Engineer: The target is the poly(3-hydroxyalkanoate) polymerase subunit PhaE from Candidatus Methylumidiphilus alinenensis, possibly just one domain: MDKGLEFFDAWAKTQKEFLETSINTQETFRAHWLDSMKKSQESFLSTTGAVDNPHTKEILKLFNAWIGTMINTSELFNGEFVKLQKSWGQTLENQIEQSKEMTKVFSAYIEKAGTK

The starting design is an 83-residue minibinder: LSVAEILELMDALQAELQAALDDVLELAKSSDDPDTKRALLLLYRAVSDEMKDAQDSFEARVDAILREEREEERRRRRRRRRR

The two are predicted to dock like this:
Amino acid sequence: MDKGLEFFDAWAKTQKEFLETSINTQETFRAHWLDSMKKSQESFLSTTGAVDNPHTKEILKLFNAWIGTMINTSELFNGEFVKLQKSWGQTLENQIEQSKEMTKVFSAYIEKAGTK
Amino acid sequence: LSVAEILELMDALQAELQAALDDVLELAKSSDDPDTKRALLLLYRAVSDEMKDAQDSFEARVDAILREEREEERRRRRRRRRR
């Protein structure tokens, strides 16, 4: 019985740490990368009119389009990652609640059995 | 600014995105749940493939532009140096 509670506690702790790591990864990806991309896009949009070389101007337009694609990709990634986190968090919460209920049932049973 | 400076900024931005993707890969490696591991690897693969496709498209189009620029310069030089 004590070993069962220890395995559950270790398992729950591992799942909680994994969920926490997933959230931190998403926050790092969103806050750091998206901010850099948006700043780069704003900077290059402000510079496009100052470029005289027609070949360089065309390459700047391609770079702005590339930045737009990267922003869209990271927004899709963020959306799918959040869905994964929510689904996994709900599953984990359900499993924890079921295990707590089973622990209450086992503890009550052991108290009865231990009257002798 | 210059083409070289554009490419340098592009490399820097890709390095930051790659760091974020590496974090997803590490999460997948540390997962004990096969379904969670699979979902993280699929997400990593989808984002990585999209990034690669966009990078390849950009590089191909830039290469075509730079090739055209070199041919224009060669035509101008040939026209001036007739003898």

What is the site like?

Analyst: It is helical and largely hydrophobic. The binder's first helix lies against target residues including Phe29, Trp33, Phe63 and Trp66, while its second runs past Leu84, Phe81 and Phe77 toward Ile59 and His55. Every structure and outcome here is computed, and none has been confirmed by experiment.

Engineer: Take Arg61Glu + Leu66Tyr. Binder Arg61 rests on target Leu62, and Leu66 grazes target Ile59. Which is predicted to bind more tightly, variant or starting design?

Analyst: The starting design, by far. The variant has no reliable placement, so its contacts are unknown. Glutamate might be repelled by target Glu58, or tyrosine might be too bulky.

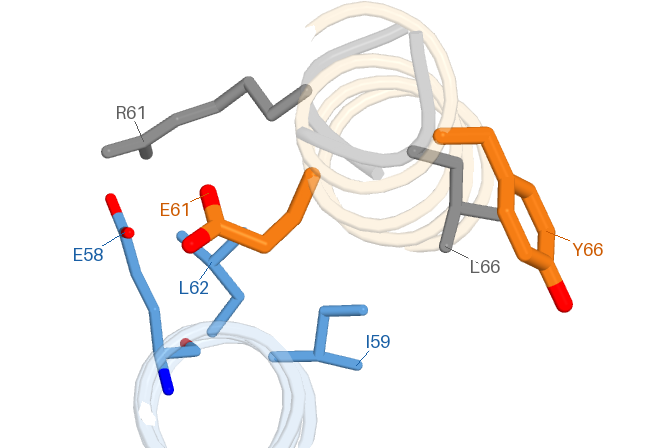
Arg61Glu + Leu66Tyr, overlaid on the earlier pose near target Glu58, Ile59 and Leu62, with old side chains gray, new ones orange and target residues blue. The close-ups each come from a single predicted structure, whose polar contacts are dashed; a bond that most other predictions lack is treated as absent in the text.

Engineer: In Asp23Phe + Ser30Arg, the old residues only brush target Thr25 and Phe18, respectively. What is the predicted consequence?

Analyst: Enhanced binding, making this the incumbent, the design to beat. Phe23 lies against target Ser22 and Gln26, and Arg30 against target Phe18. Both longer side chains plausibly cover surface their predecessors hardly reach.

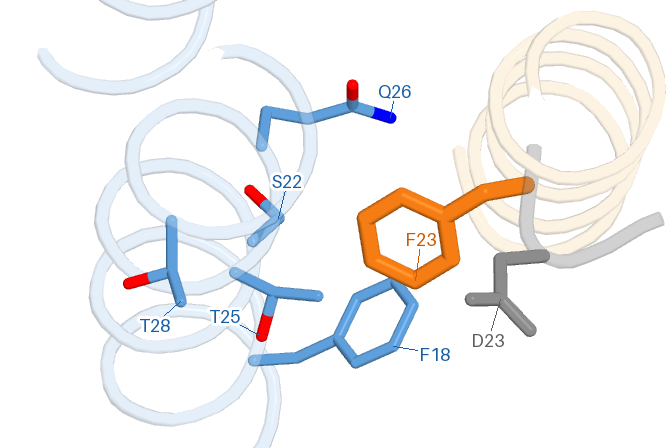
Asp23Phe with target Phe18, Ser22, Thr25 and Gln26.

Engineer: Phe23Tyr + Met51Ile + Glu72Asn alters that phenylalanine, a contact with target Met70 and a hydrogen bond to target His55. Is modelled binding more or less avid?

Analyst: Less avid, with no dependable pose. Shorter side chains at binder positions 51 and 72 may miss their partners, but the tyrosine could also be responsible.

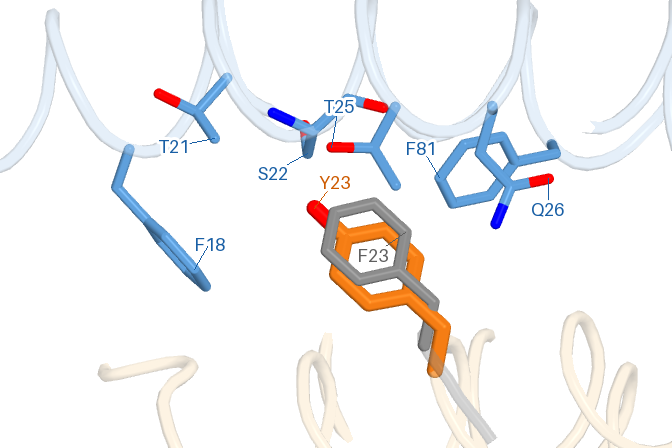
Phe23Tyr with target Ser22, Thr25, Gln26 and Phe81.

Engineer: Binder Leu21 touches target Phe77, and Arg30 target Phe18. Does Leu21Gln + Arg30Asn raise predicted binding?

Analyst: No, it lowers it. Asn30 keeps its partner, but Gln21 only skims target Phe77, and the first helix also loses contacts with target Trp33 and Trp66. A polar amide probably suits that aromatic patch less than leucine does.

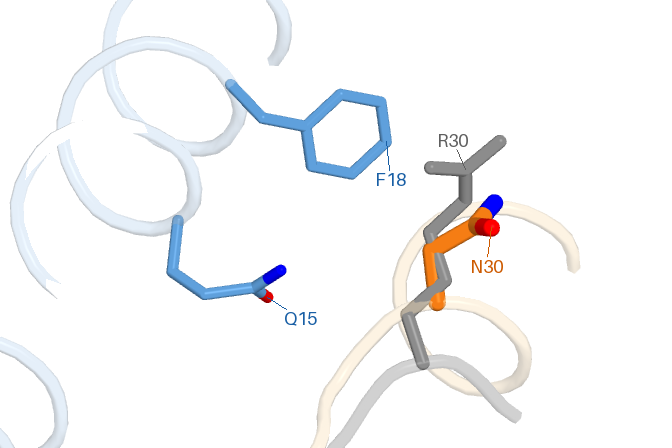
Arg30Asn with target Gln15 and Phe18.

Engineer: Glu16Phe + Val47Met replaces residues touching target Phe29 and Trp33, and target Phe77, respectively. Does the prediction favor variant or incumbent?

Analyst: The incumbent, by a wide margin, and the variant's position is uncertain. Both replacements are larger, so crowding is possible even among hydrophobic neighbors.

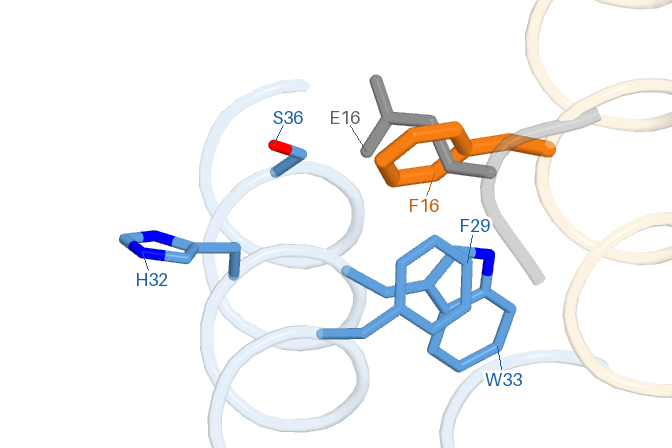
Glu16Phe with target Phe29, His32, Trp33 and Ser36.

Engineer: Binder Ile6 sits against target Phe44, Leu60 and Phe63, and Ile65 against target His55, Glu58 and Ile59. Summarise the expected effect of Ile6Ala + Ile65Leu.

Analyst: Greatly reduced binding, without a trustworthy pose. Alanine would likely leave a gap in that hydrophobic cluster, though leucine's different branching may matter too.

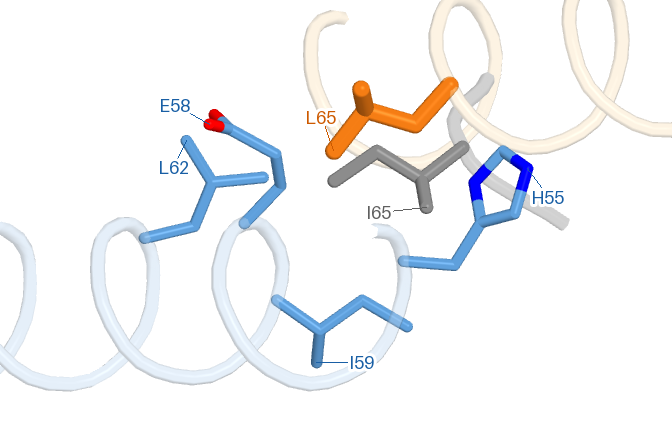
Ile65Leu with target His55, Glu58, Ile59 and Leu62.

Engineer: Next is Leu17Val + Leu21Ala + Leu27His + Ile65Ala. Besides the contacts described for 21 and 65, Leu17 meets target Trp33 and Phe77, and Leu27 meets target Phe18, Ser22, Phe81 and Trp88. Is predicted binding stronger or weaker?

Analyst: Far weaker, and no convincing complex emerges. Three hydrophobic side chains shrink and another turns polar, which may remove too much buried surface at once.

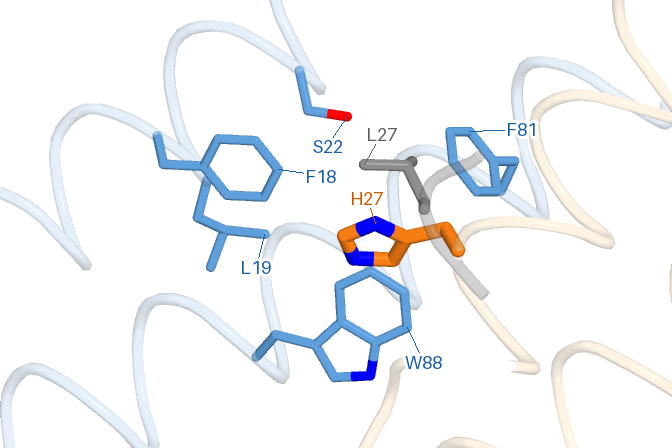
Leu27His with target Phe18, Ser22, Phe81 and Trp88.

Engineer: Binder Leu40 contacts target Phe81 and Leu84, Arg61 target Leu62, and Val62 target Ile59. Does Leu40Tyr + Arg61His + Val62Thr raise modelled binding?

Analyst: It lowers it sharply, leaving the pose unresolved. Tyrosine may overfill its space, and threonine brings a hydroxyl to a greasy contact. Replacing Arg61 again accompanies a loss, though never alone.

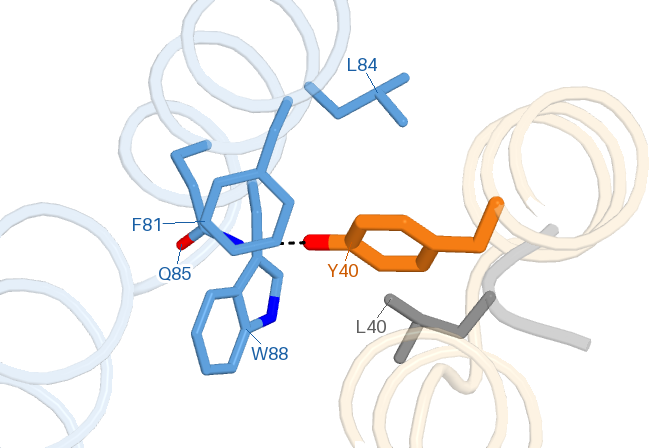
Leu40Tyr with target Phe81, Leu84, Gln85 and Trp88.

Engineer: Gln14Ser + Leu40Met + Ile65Val revisits two positions and replaces a glutamine lying on target Trp66. Which is expected to bind more tightly, variant or incumbent?

Analyst: The variant, which takes over. Met40 reaches target Trp88, Val65 keeps isoleucine's partners, and Ser14 just brushes target Met70. Flexible methionine may fit where a rigid ring cannot, and valine retains isoleucine's beta branch, but neither can be credited separately.

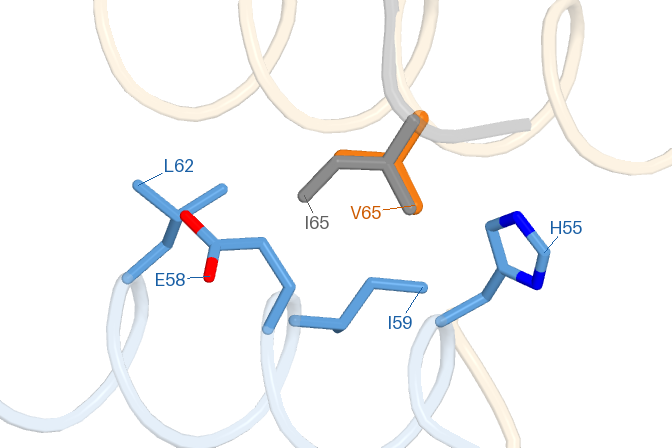
Ile65Val with target His55, Glu58, Ile59 and Leu62.

Engineer: Binder Phe23 now touches target Ser22 and Phe81, Ser31 grazes target Trp88, and Phe58 covers target Leu62 and Phe63. What is predicted for Phe23Val + Ser31Pro + Phe58Lys?

Analyst: Much reduced binding, with no settled placement. Lysine puts charge against a hydrophobic patch, a plausible cost alongside valine's short reach and proline's constraint on the loop.

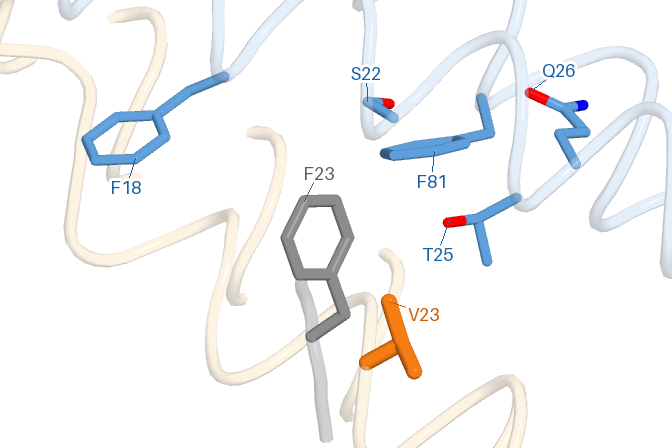
Phe23Val with target Ser22, Thr25, Gln26 and Phe81.

Engineer: In Ala20Ile + Asp32Ser, the alanine touches target Phe77 and the aspartate has no lasting partner. Is computed binding more or less avid?

Analyst: About equally avid, so the incumbent stays. Ile20 adds target Phe29 and Arg30, and Ser32 hydrogen-bonds to target Gln95. The contacts don't explain why no gain follows.

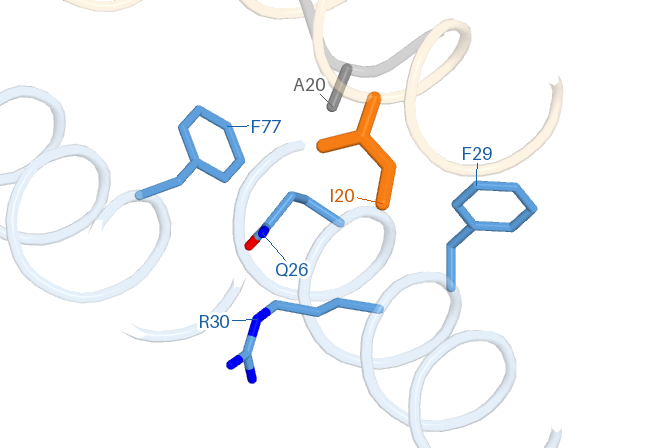
Ala20Ile with target Gln26, Phe29, Arg30 and Phe77.

Engineer: Consider Met10Ala + Leu13His + Ser31Val + Glu50Lys. Met10 touches target Phe63 and Trp66. Leu13 touches target Met37 and Trp66, with a backbone hydrogen bond to target Trp33. Ser31 skims target Trp88, and Glu50 meets target Thr73. Does predicted binding rise?

Analyst: It does, and all four changes carry forward. His13 keeps leucine's contacts, adds target Ser36 and hydrogen-bonds to target Ser40. Val31 settles against target Trp88, while Ala10 and Lys50 keep the old partners. Histidine probably suits a spot where hydroxyls border hydrophobic residues.

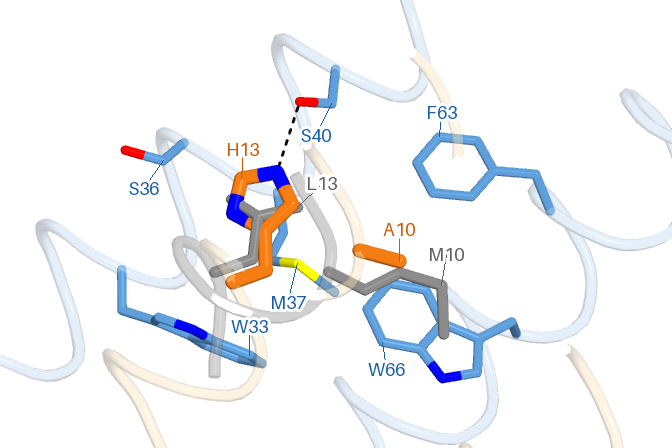
Leu13His + Met10Ala with target Trp33, Ser36, Met37, Ser40, Phe63 and Trp66.

Engineer: Binder Val24 contacts target Phe77 and Phe81, and Leu27 target Phe18 and Phe81. Does the prediction favor Val24Ser + Leu27Gln or the incumbent?

Analyst: The variant, which becomes the incumbent. Ser24 keeps both aromatic partners and hydrogen-bonds to target Gln26. Gln27 trades its aromatic contacts for a hydrogen bond to target Ser22. The pair seems to satisfy polar groups beside the hydrophobic patch.

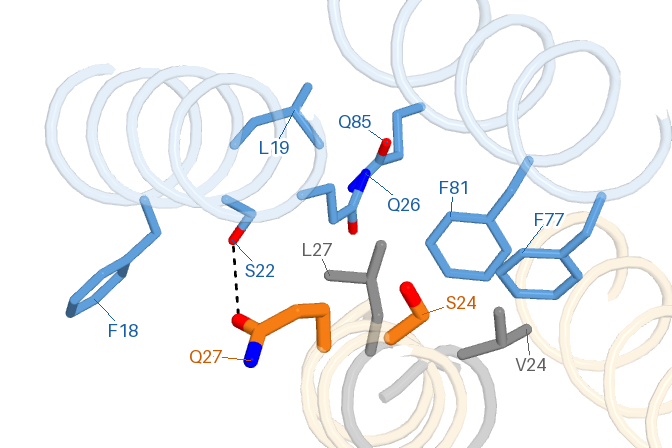
Leu27Gln + Val24Ser with target Phe18, Ser22, Gln26, Phe77 and Phe81.

Engineer: Now Leu17Tyr + Ala20Val + Phe23Gln + Glu69Thr. Leu17 meets target Trp33 and Ser74, Ala20 target Phe29, and Phe23 target Thr25, Gln26 and Phe29. Glu69 touches target His55 and hydrogen-bonds to target Asn53. What is the expected consequence?

Analyst: Essentially unaltered binding, so nothing is adopted. Tyr17 adds a hydrogen bond to the backbone of target Ser74, and Val20 keeps its partner. Gln23 loses steady contact, and Thr69 lacks the bond to target Asn53. Gains and losses may cancel.

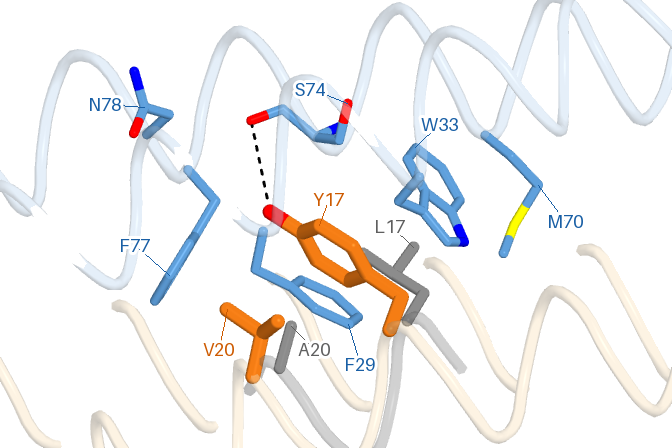
Leu17Tyr + Ala20Val with target Phe29, Trp33, Ser74 and Phe77.

Engineer: Binder Gln55 hydrogen-bonds to target Trp66, and Leu66 rests on target Ile59. Is Gln55Leu + Leu66Glu predicted to bind more or less avidly?

Analyst: About equally, and the incumbent stands. Leu55 lies against the tryptophan, while Glu66 hardly reaches target Ile59. Nonpolar contact may substitute for the hydrogen bond, and binder position 66 looks peripheral.

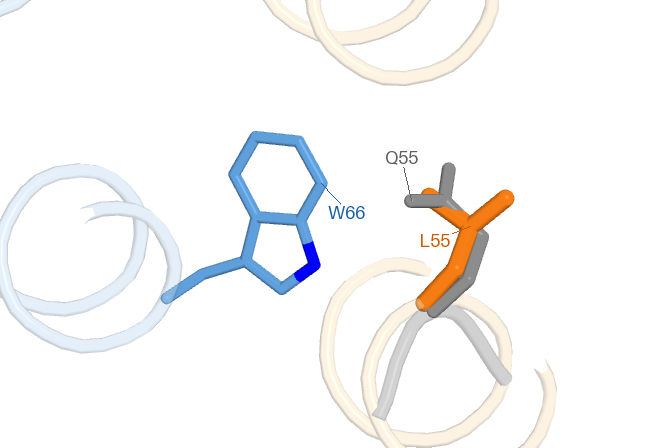
Gln55Leu with target Trp66.

Engineer: Binder Thr36 brushes target Leu84 and Trp88, and Ala54 brushes target Trp66, Thr69 and Met70. Does Thr36Ile + Ala54Ser raise modelled binding?

Analyst: No, it stays flat, and neither change is kept. Ile36 makes fuller contact with target Leu84, Ser87 and Trp88, while Ser54 remains marginal. Binder Gln55 loses its hydrogen bond, perhaps offsetting any gain.

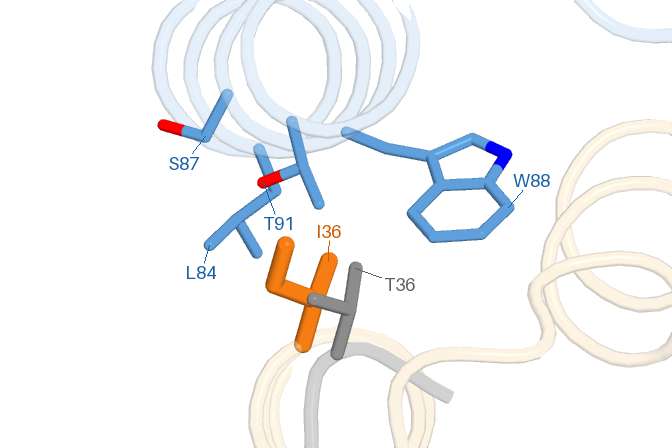
Thr36Ile with target Leu84, Ser87, Trp88 and Thr91.

Engineer: His13Leu + Asp49Ser replaces the histidine bonded to target Ser40 and an aspartate without steady contacts. Which is predicted to bind more tightly, variant or incumbent?

Analyst: The incumbent. Leu13 retains target Trp33, Met37 and Trp66 but loses both serines. Ser49 has no steady partner either, so losing histidine is the likelier cause, although an indirect effect from position 49 remains possible.

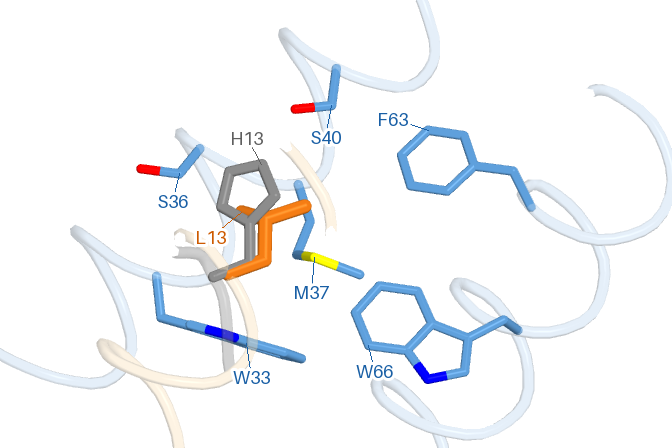
His13Leu with target Trp33, Ser36, Met37, Ser40 and Trp66.

Engineer: Which design is best overall?

Analyst: The one combining Asp23Phe + Ser30Arg, Gln14Ser + Leu40Met + Ile65Val, Met10Ala + Leu13His + Ser31Val + Glu50Lys, and Val24Ser + Leu27Gln. Its interface is confidently modelled, and it is predicted to bind far better than the start: LSVAEILELADAHSAELQAALDFSLEQAKRVDDPDTKRAMLLLYRAVSDKMKDAQDSFEARVDAVLREEREEERRRRRRRRRR

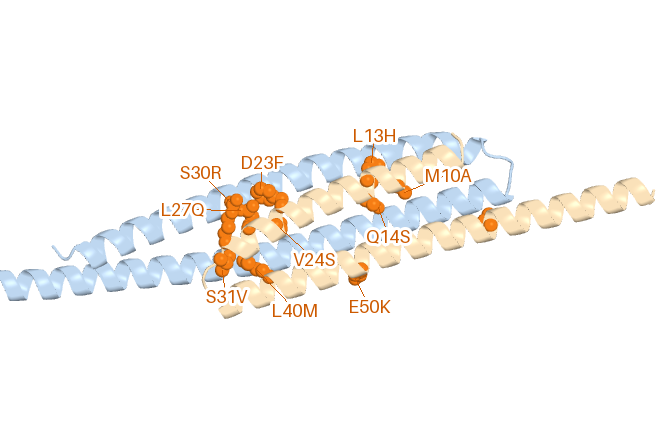
The final complex, with the target pale blue, the binder pale orange and side chains differing from the start as orange spheres.

Engineer: What does this target want from a binder?

Analyst: The predictions favor a well-fitted hydrophobic core. Binder Ile6 and Phe58 cover the region around target Phe63, Leu17 meets target Trp33, and Leu21, Leu43 and Val47 gather on target Phe77. Flexible Met40 lies by target Phe81 and Leu84, with compact Val62 and Val65 on target Ile59.

Beside that core, they favor polar side chains with partners: binder His13 with target Ser40, Ser24 with target Gln26, and Gln27 with target Ser22. Binder positions 20, 36 and 55 accept larger or greasier residues without evident gain.

They disfavor variants that shrink binder Ile6 or Leu21, put charge at 58, add rings at 16 or 40, or replace Arg61. Each of those changes comes with others, so these cautions are inferences about the individual positions.